The target was the small subunit of nitrite reductase (NADH): MENNWIAIGHIDDIPLRGARCVKTPQGKIAVFRTAENEVFAIEDHCPHKGGPLSQGIVHGKAVTCPLHNWVISLESGKALGADEGAVATIDIRNEAGALSIRLTHQMMAAAE

The starting design was a helical minibinder of 63 residues: SELNEIKRKFPKYIPKIEDNPELGEKIMKELRKKFPGVKTEVDMLEAFIKNPKEFDKIMKKYL

Predicted starting complex, target first:
């Protein structure tokens, strides 16, 4: 859908190597800010046991889940190294610090 | 296990490299000698898993 972008605040609200959790009708989305000032959005749900990725350790363009140390790529949502699994990535844009995420039509409809 | 130690150490190594780019360049040069083609963080993790002792040896030389 063309107008399913949701404003979620400003990049300054997220610490470097930090994250915030955004609640949506589909569930929780983790929004990360890297040391290089890049932003990424993925499901806040580790593929292993559902750990809160937003509470993980951000390093480079990856996050290590706090439960069992699975390393998840922020770019692809895929588990790295020897682990297998993935979480959905969510489209995110940064317009002069203003952050928006793109929810699909299905994600919006699940808000009932 | 050795994989658990890798996962514990790796998230600590990367920020140190990011915070010191000159040291990071030296580390990457050393890594490429033992692990040809290492370019990305993903490559570094795969290298760490492939030969943990050699990877750690290089990290501890600089970090």
């Amino acid at each position: 859908m063309e107008n399913n972008w949701i404003a979620i605040g400003h990049i300054d609200d997220i610490p470097l190597r930090g994250a915030r959790c955004v609640k949506t009708p589909q569930g929780k989305i983790a929004v990360f800010r890297t040391a290089e000032n890049e932003v990424f959005a993925i499901e806040d749900h580790c593929p292993h046991k559902g750990g809160p990725l937003s509470q993980g350790i951000v390093h480079g363009k990856a996050v290590t889940c706090p439960l069992h140390n699975w390393v998840i790529s922020l770019e692809s949502g895929k588990a790295l190294g020897a682990d297998e699994g993935a979480v959905a990535t969510i489209d995110i844009r940064n317009e002069a610090g203003a952050l928006s995420i793109r929810l699909t039509h299905q994600m919006m409809a699940a808000a009932e | 296990s050795e994989l658990n130690e890798i996962k514990r150490k790796f998230p600590k190594y990367i920020p140190k490299i990011e915070d010191n780019p000159e040291l990071g360049e030296k580390i990457m040069k050393e890594l490429r000698k033992k692990f040809p083609g290492v370019k990305t963080e993903v490559d570094m993790l795969e290298a760490f898993i492939k030969n943990p002792k050699e990877f750690d040896k290089i990290m501890k030389k600089y970090l």

The site spanned target strands bearing R17, I57, H59, T64, N69 and V71, and loops that included G60, H68 and L80 to D83. Binder helix 1 ran from target D83 and N69, past H59, to R17. Helix 3 met target H59 through E41 and lay against V71, L80 and G81. All structures and binding effects described here were computed, not measured in a laboratory.

The first mutant, D19E, sent computed binding sharply down. Binder D19 on helix 1 had formed a salt bridge with target R17. Glutamate kept the charge and added a methylene, yet no reliable complex was modelled, and the starting design remained the current lead.

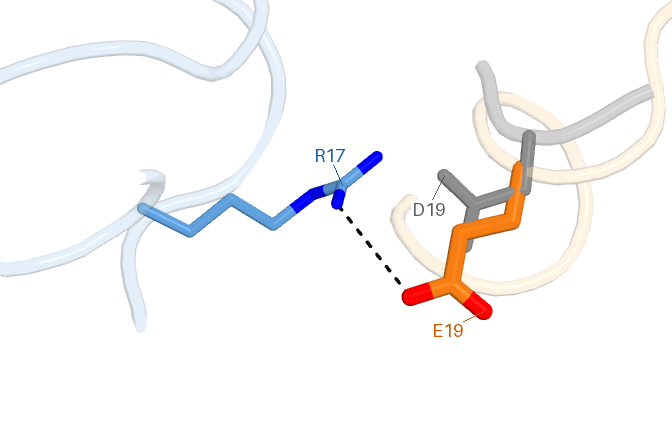
D19E beside target R17, with the old side chain gray, the new one orange and target residues blue. Throughout, dashed lines are the polar contacts of just the one model drawn; the text goes by what most predictions agree on, which may be fewer bonds.

K7R/P11T/V42H strengthened the modelled interaction and became the current lead. Arginine kept the lysine's contacts with target D83 and N69, while its broader side chain reached W70 and V71 and hydrogen bonded to the H68 backbone. Threonine filled proline's place against target I57, H59 and T64, adding a hydrogen bond to T64. Histidine, like valine, rested on target L80. The new polar contacts plausibly helped, though no edit was isolated.

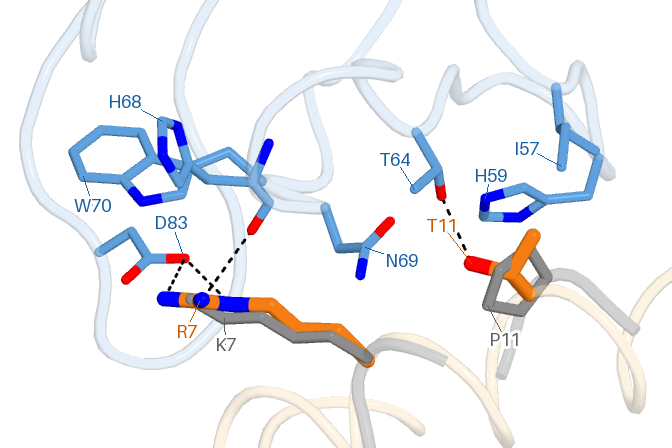
K7R and P11T with target I57, H59, T64, H68, N69, W70 and D83.

E41D was predicted to be strongly deleterious. Binder E41 had hydrogen bonded to target H59 and the K61 backbone. No dependable pose emerged with aspartate, which may have been too short to span the gap from helix 3.

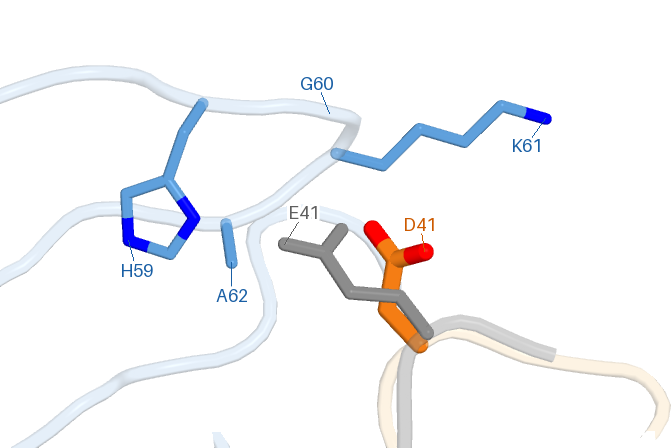
E41D near target H59, G60, K61 and A62.

I14M left computed binding about level and was not kept. Methionine lay against target H59 as isoleucine had, and small gains and losses in packing elsewhere apparently balanced out.

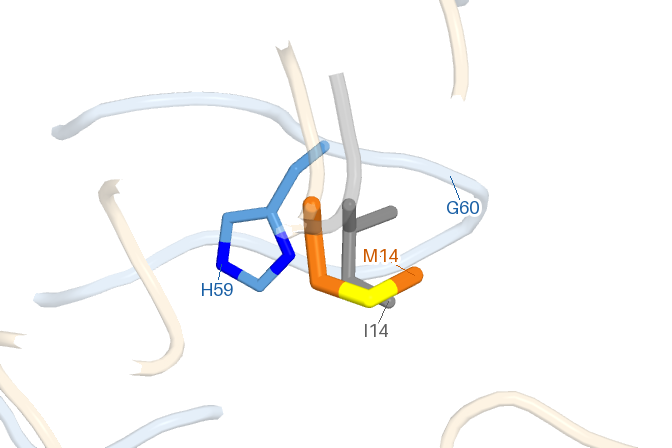
I14M next to target H59 and G60.

The calculation heavily disfavored T11W. Binder T11 had nestled among target I57, H59 and T64, hydrogen bonding to the last. The mutant could not be placed with confidence, suggesting that a spot that took proline or threonine had no room for an indole.

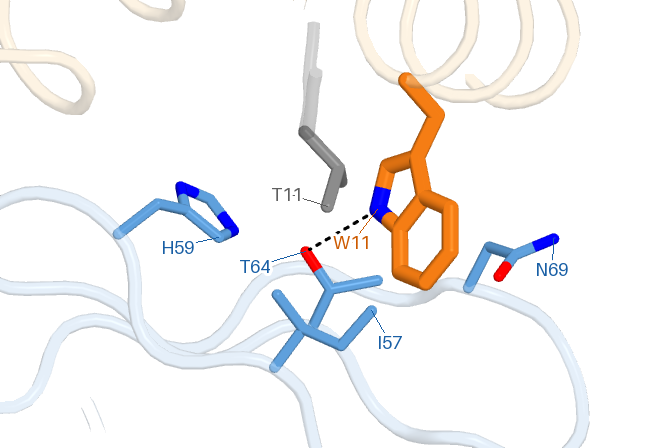
T11W among target I57, H59, T64 and N69.

E41D/H42I was expected to hurt badly and yielded no credible complex. It shortened the binder's link to target H59 and replaced the histidine on target L80. Since E41D alone had done comparable harm, little could be learned about isoleucine.

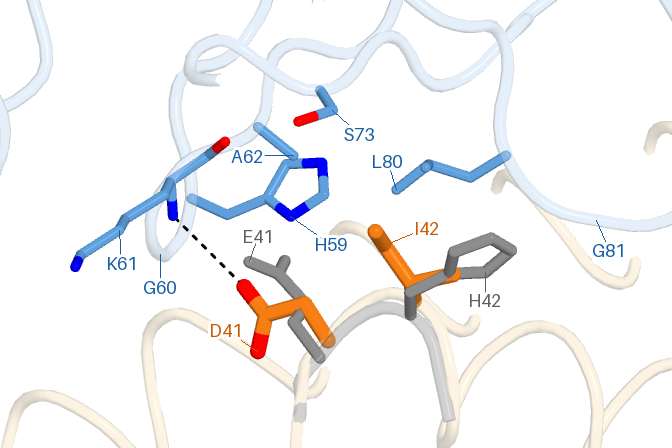
E41D and H42I facing target H59, K61, L80 and G81.

With E41I/L45F/E46W, computed binding fell steeply and the pose became uncertain. Isoleucine could not hydrogen bond to target H59. Aromatic rings replaced binder L45, which had fitted against target V71, L80 and G81, and binder E46, which had grazed G81. Lost polarity or crowding could each have been responsible.

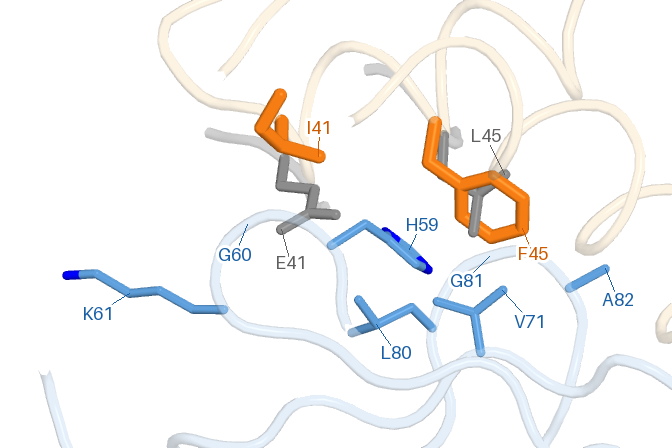
L45F and E41I, overlaid on the earlier design's pose, with target H59, K61, V71, L80 and G81.

R8K/P15V was favored by the calculation and became the current lead. Binder K8 settled against target N69, where arginine had found no lasting partner. V15 only brushed target R17, I57 and H59, but removing a proline may have steadied helix 1. Packing also shifted: binder F10, T11 and E41 eased off target H59, while H42 and E46 closed on G81.

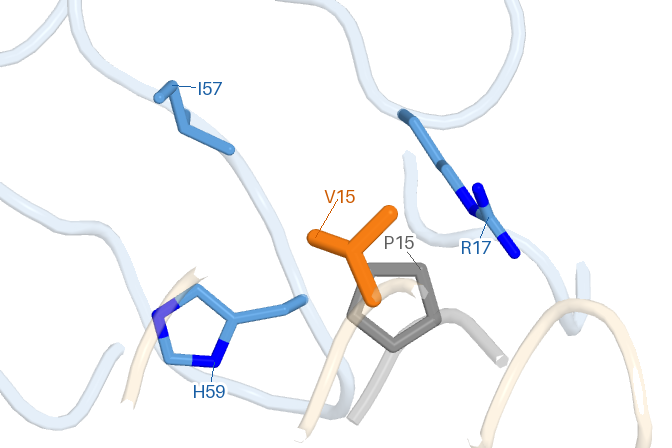
P15V with target R17, I57 and H59.

R7K/L45R/I49V made the modelled interaction much weaker, with no trustworthy pose. It undid the arginine at target H68 and W70, put a charge where binder L45 had met nonpolar V71 and L80, and trimmed the side chain covering target G81 and A82. Burying a charge was a likely cost, though not one tested separately.

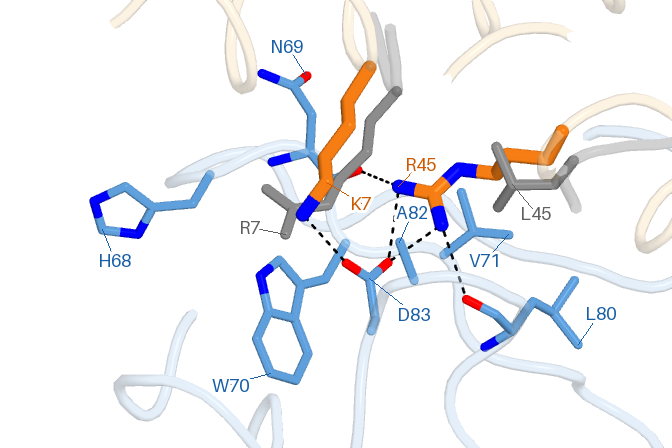
L45R and R7K near target H68, N69, W70, V71, L80 and D83.

E41Y was expected to hurt greatly, and it too lacked a convincing complex. Binder E41 had still been hydrogen bonded to target H59. Together with the shorter aspartate, the bulkier tyrosine suggested that both reach and a carboxylate mattered here.

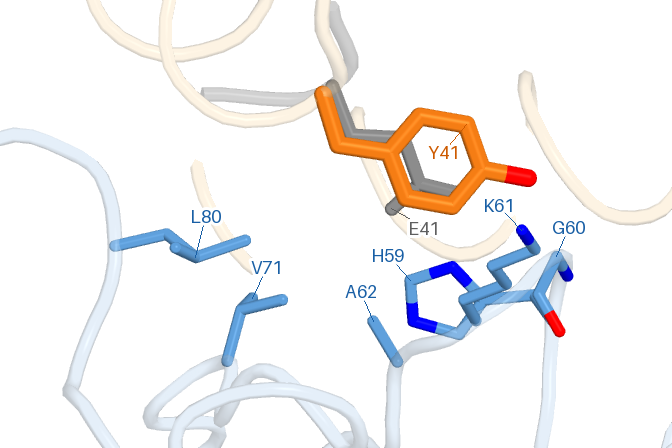
E41Y beside target H59, K61, V71 and L80.

Computed binding dropped far with E18Q/D19E. Both original binder residues had formed salt bridges with target R17, and E18 had also touched A35 and hydrogen bonded to the G60 backbone. Neutral Q18 merely leaned on target H59, and E19 found no stable partner, leaving R17 without its acidic pair.

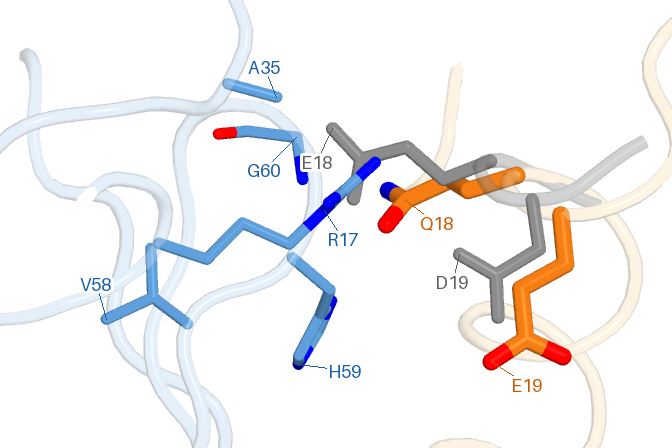
E18Q and D19E with target R17, A35, H59 and G60.

K8Y/L45W was predicted to be highly deleterious. Tyrosine preserved the contact with target N69. Tryptophan kept target L80 and G81 but lost V71, and binder H42 lost its packing and backbone hydrogen bond at G81. The large ring may have propped helix 3 away from the loop.

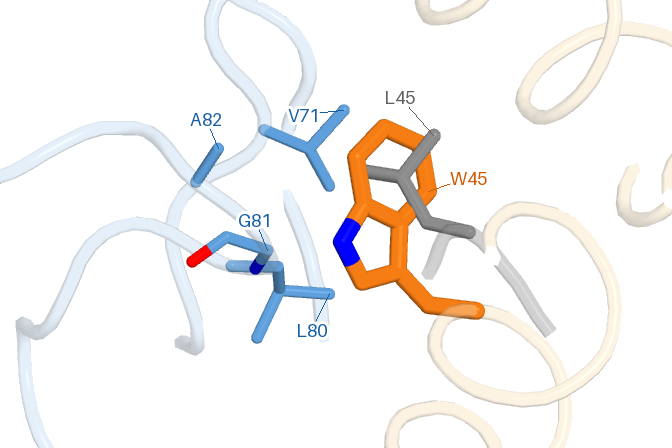
L45W against target V71, L80, G81 and A82.

For R7K/T11P/I49F, the modelled interaction weakened greatly. The reversions on helix 1 gave up the hydrogen bonds to the target's H68 backbone and T64, along with packing on W70, although some packing on H59 returned. F49 did not hold target G81 and A82 as isoleucine had, and binder H42 and E46 also came off G81.

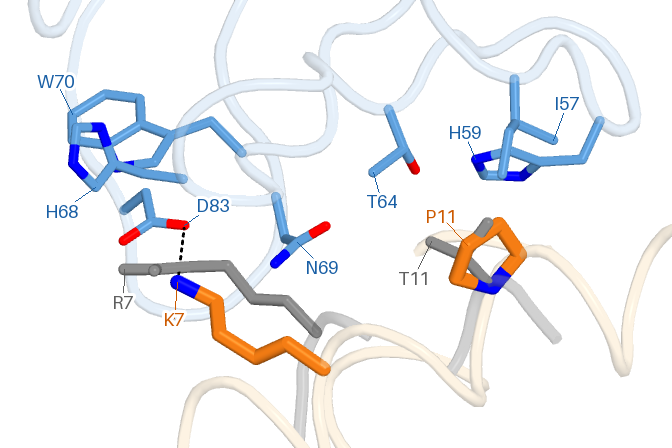
R7K and T11P with target I57, H59, T64, H68, W70 and D83.

I14M, tried again now that the binder carried K8 and V15, raised computed binding and became the current lead. Both side chains lay against target H59, so the contacts did not explain the gain. Flexible methionine may have suited the altered helix better.

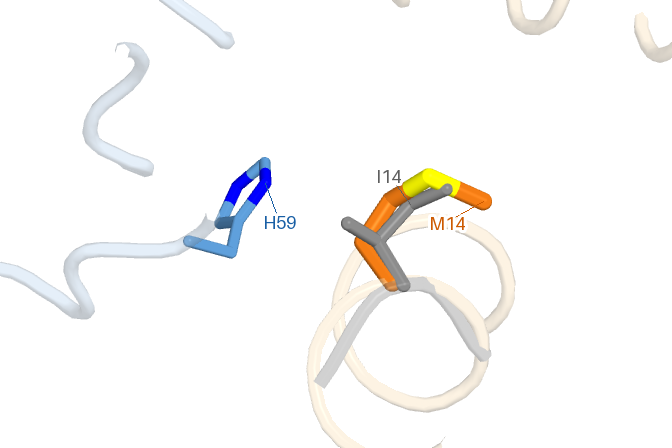
I14M alongside target H59.

D19E/L23V was predicted to be roughly neutral and was not adopted. Here E19 retained the salt bridge to target R17, while position 23, on binder helix 2, made no lasting target contact with either residue. The earlier penalty for D19E therefore seemed to depend on the surrounding sequence.

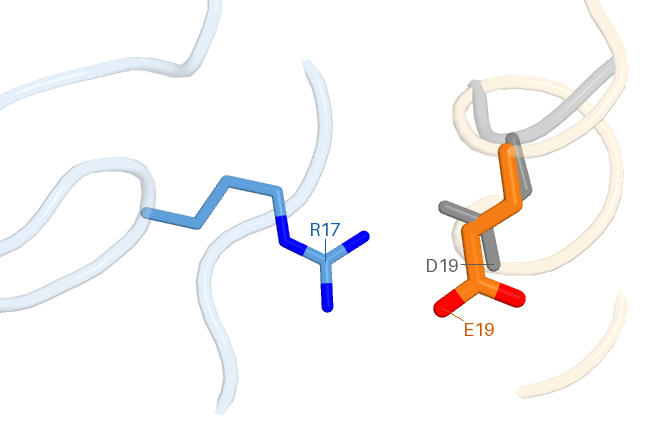
D19E next to target R17.

L3R/N4S/D19Q lowered computed binding. Binder R3, like leucine, only skimmed target D83, and S4 kept asparagine's hydrogen bond to N69 while adding one to the H68 backbone. However, uncharged Q19 let go of target R17, and binder E18 lost its salt bridge too, which probably outweighed the added hydrogen bonding.

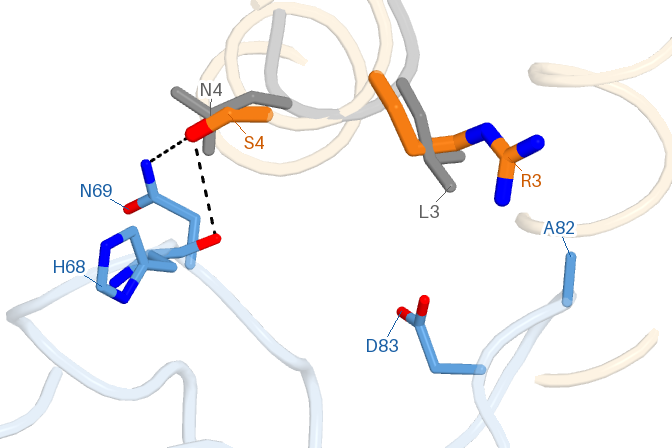
N4S and L3R near target H68, N69, A82 and D83.

R7K/E18V/I49Y was strongly disfavored by the calculation. Lysine held target N69 and D83 but lost H68 and W70. Valine touched target H59 in place of glutamate's contacts with R17, A35 and G60. Tyrosine still covered target G81 and A82, so the losses on helix 1 were the likelier cause.

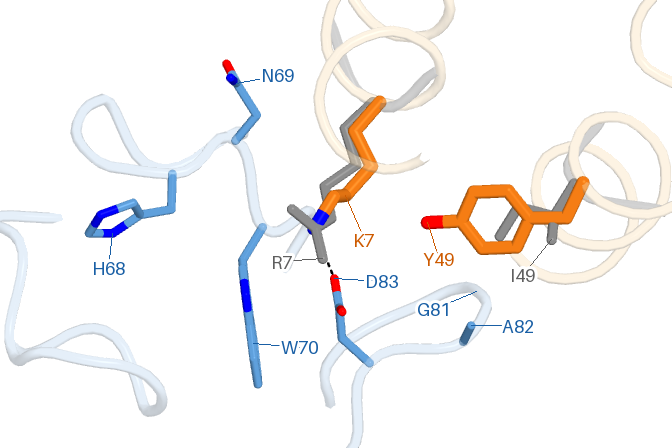
R7K and I49Y with target H68, N69, W70, G81, A82 and D83.

The best design overall carried K7R/R8K/P11T/I14M/P15V/V42H, with a confidently modelled interface and far stronger predicted binding than the start: SELNEIRKKFTKYMVKIEDNPELGEKIMKELRKKFPGVKTEHDMLEAFIKNPKEFDKIMKKYL

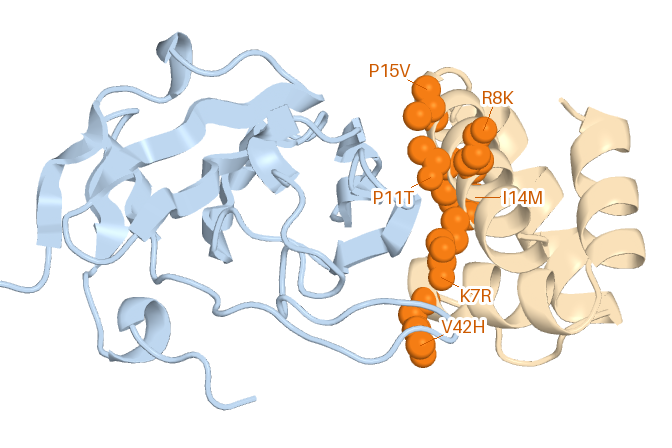
The final complex, with the target pale blue, the binder pale orange and side chains that differ from the start as orange spheres.

The predictions favored a binder with matched charges at both ends of the site: arginine at position 7 for target D83, H68 and W70, and acids at 18 and 19 for target R17. Between them, they favored a compact residue at 11, ideally threonine to bond with target T64, and glutamate at 41 for target H59. Methionine at 14 helped only in the design that had K8 and V15. On helix 3, H42, L45 and I49 provided a close fit over target V71 and L80 to A82.

The calculations argued against bulk at binder position 11 and against shortening or replacing E41. With less certainty, since these edits came in combinations, they also disfavored neutralizing E18 or D19, returning to lysine at 7, and placing aromatic or charged side chains at 45.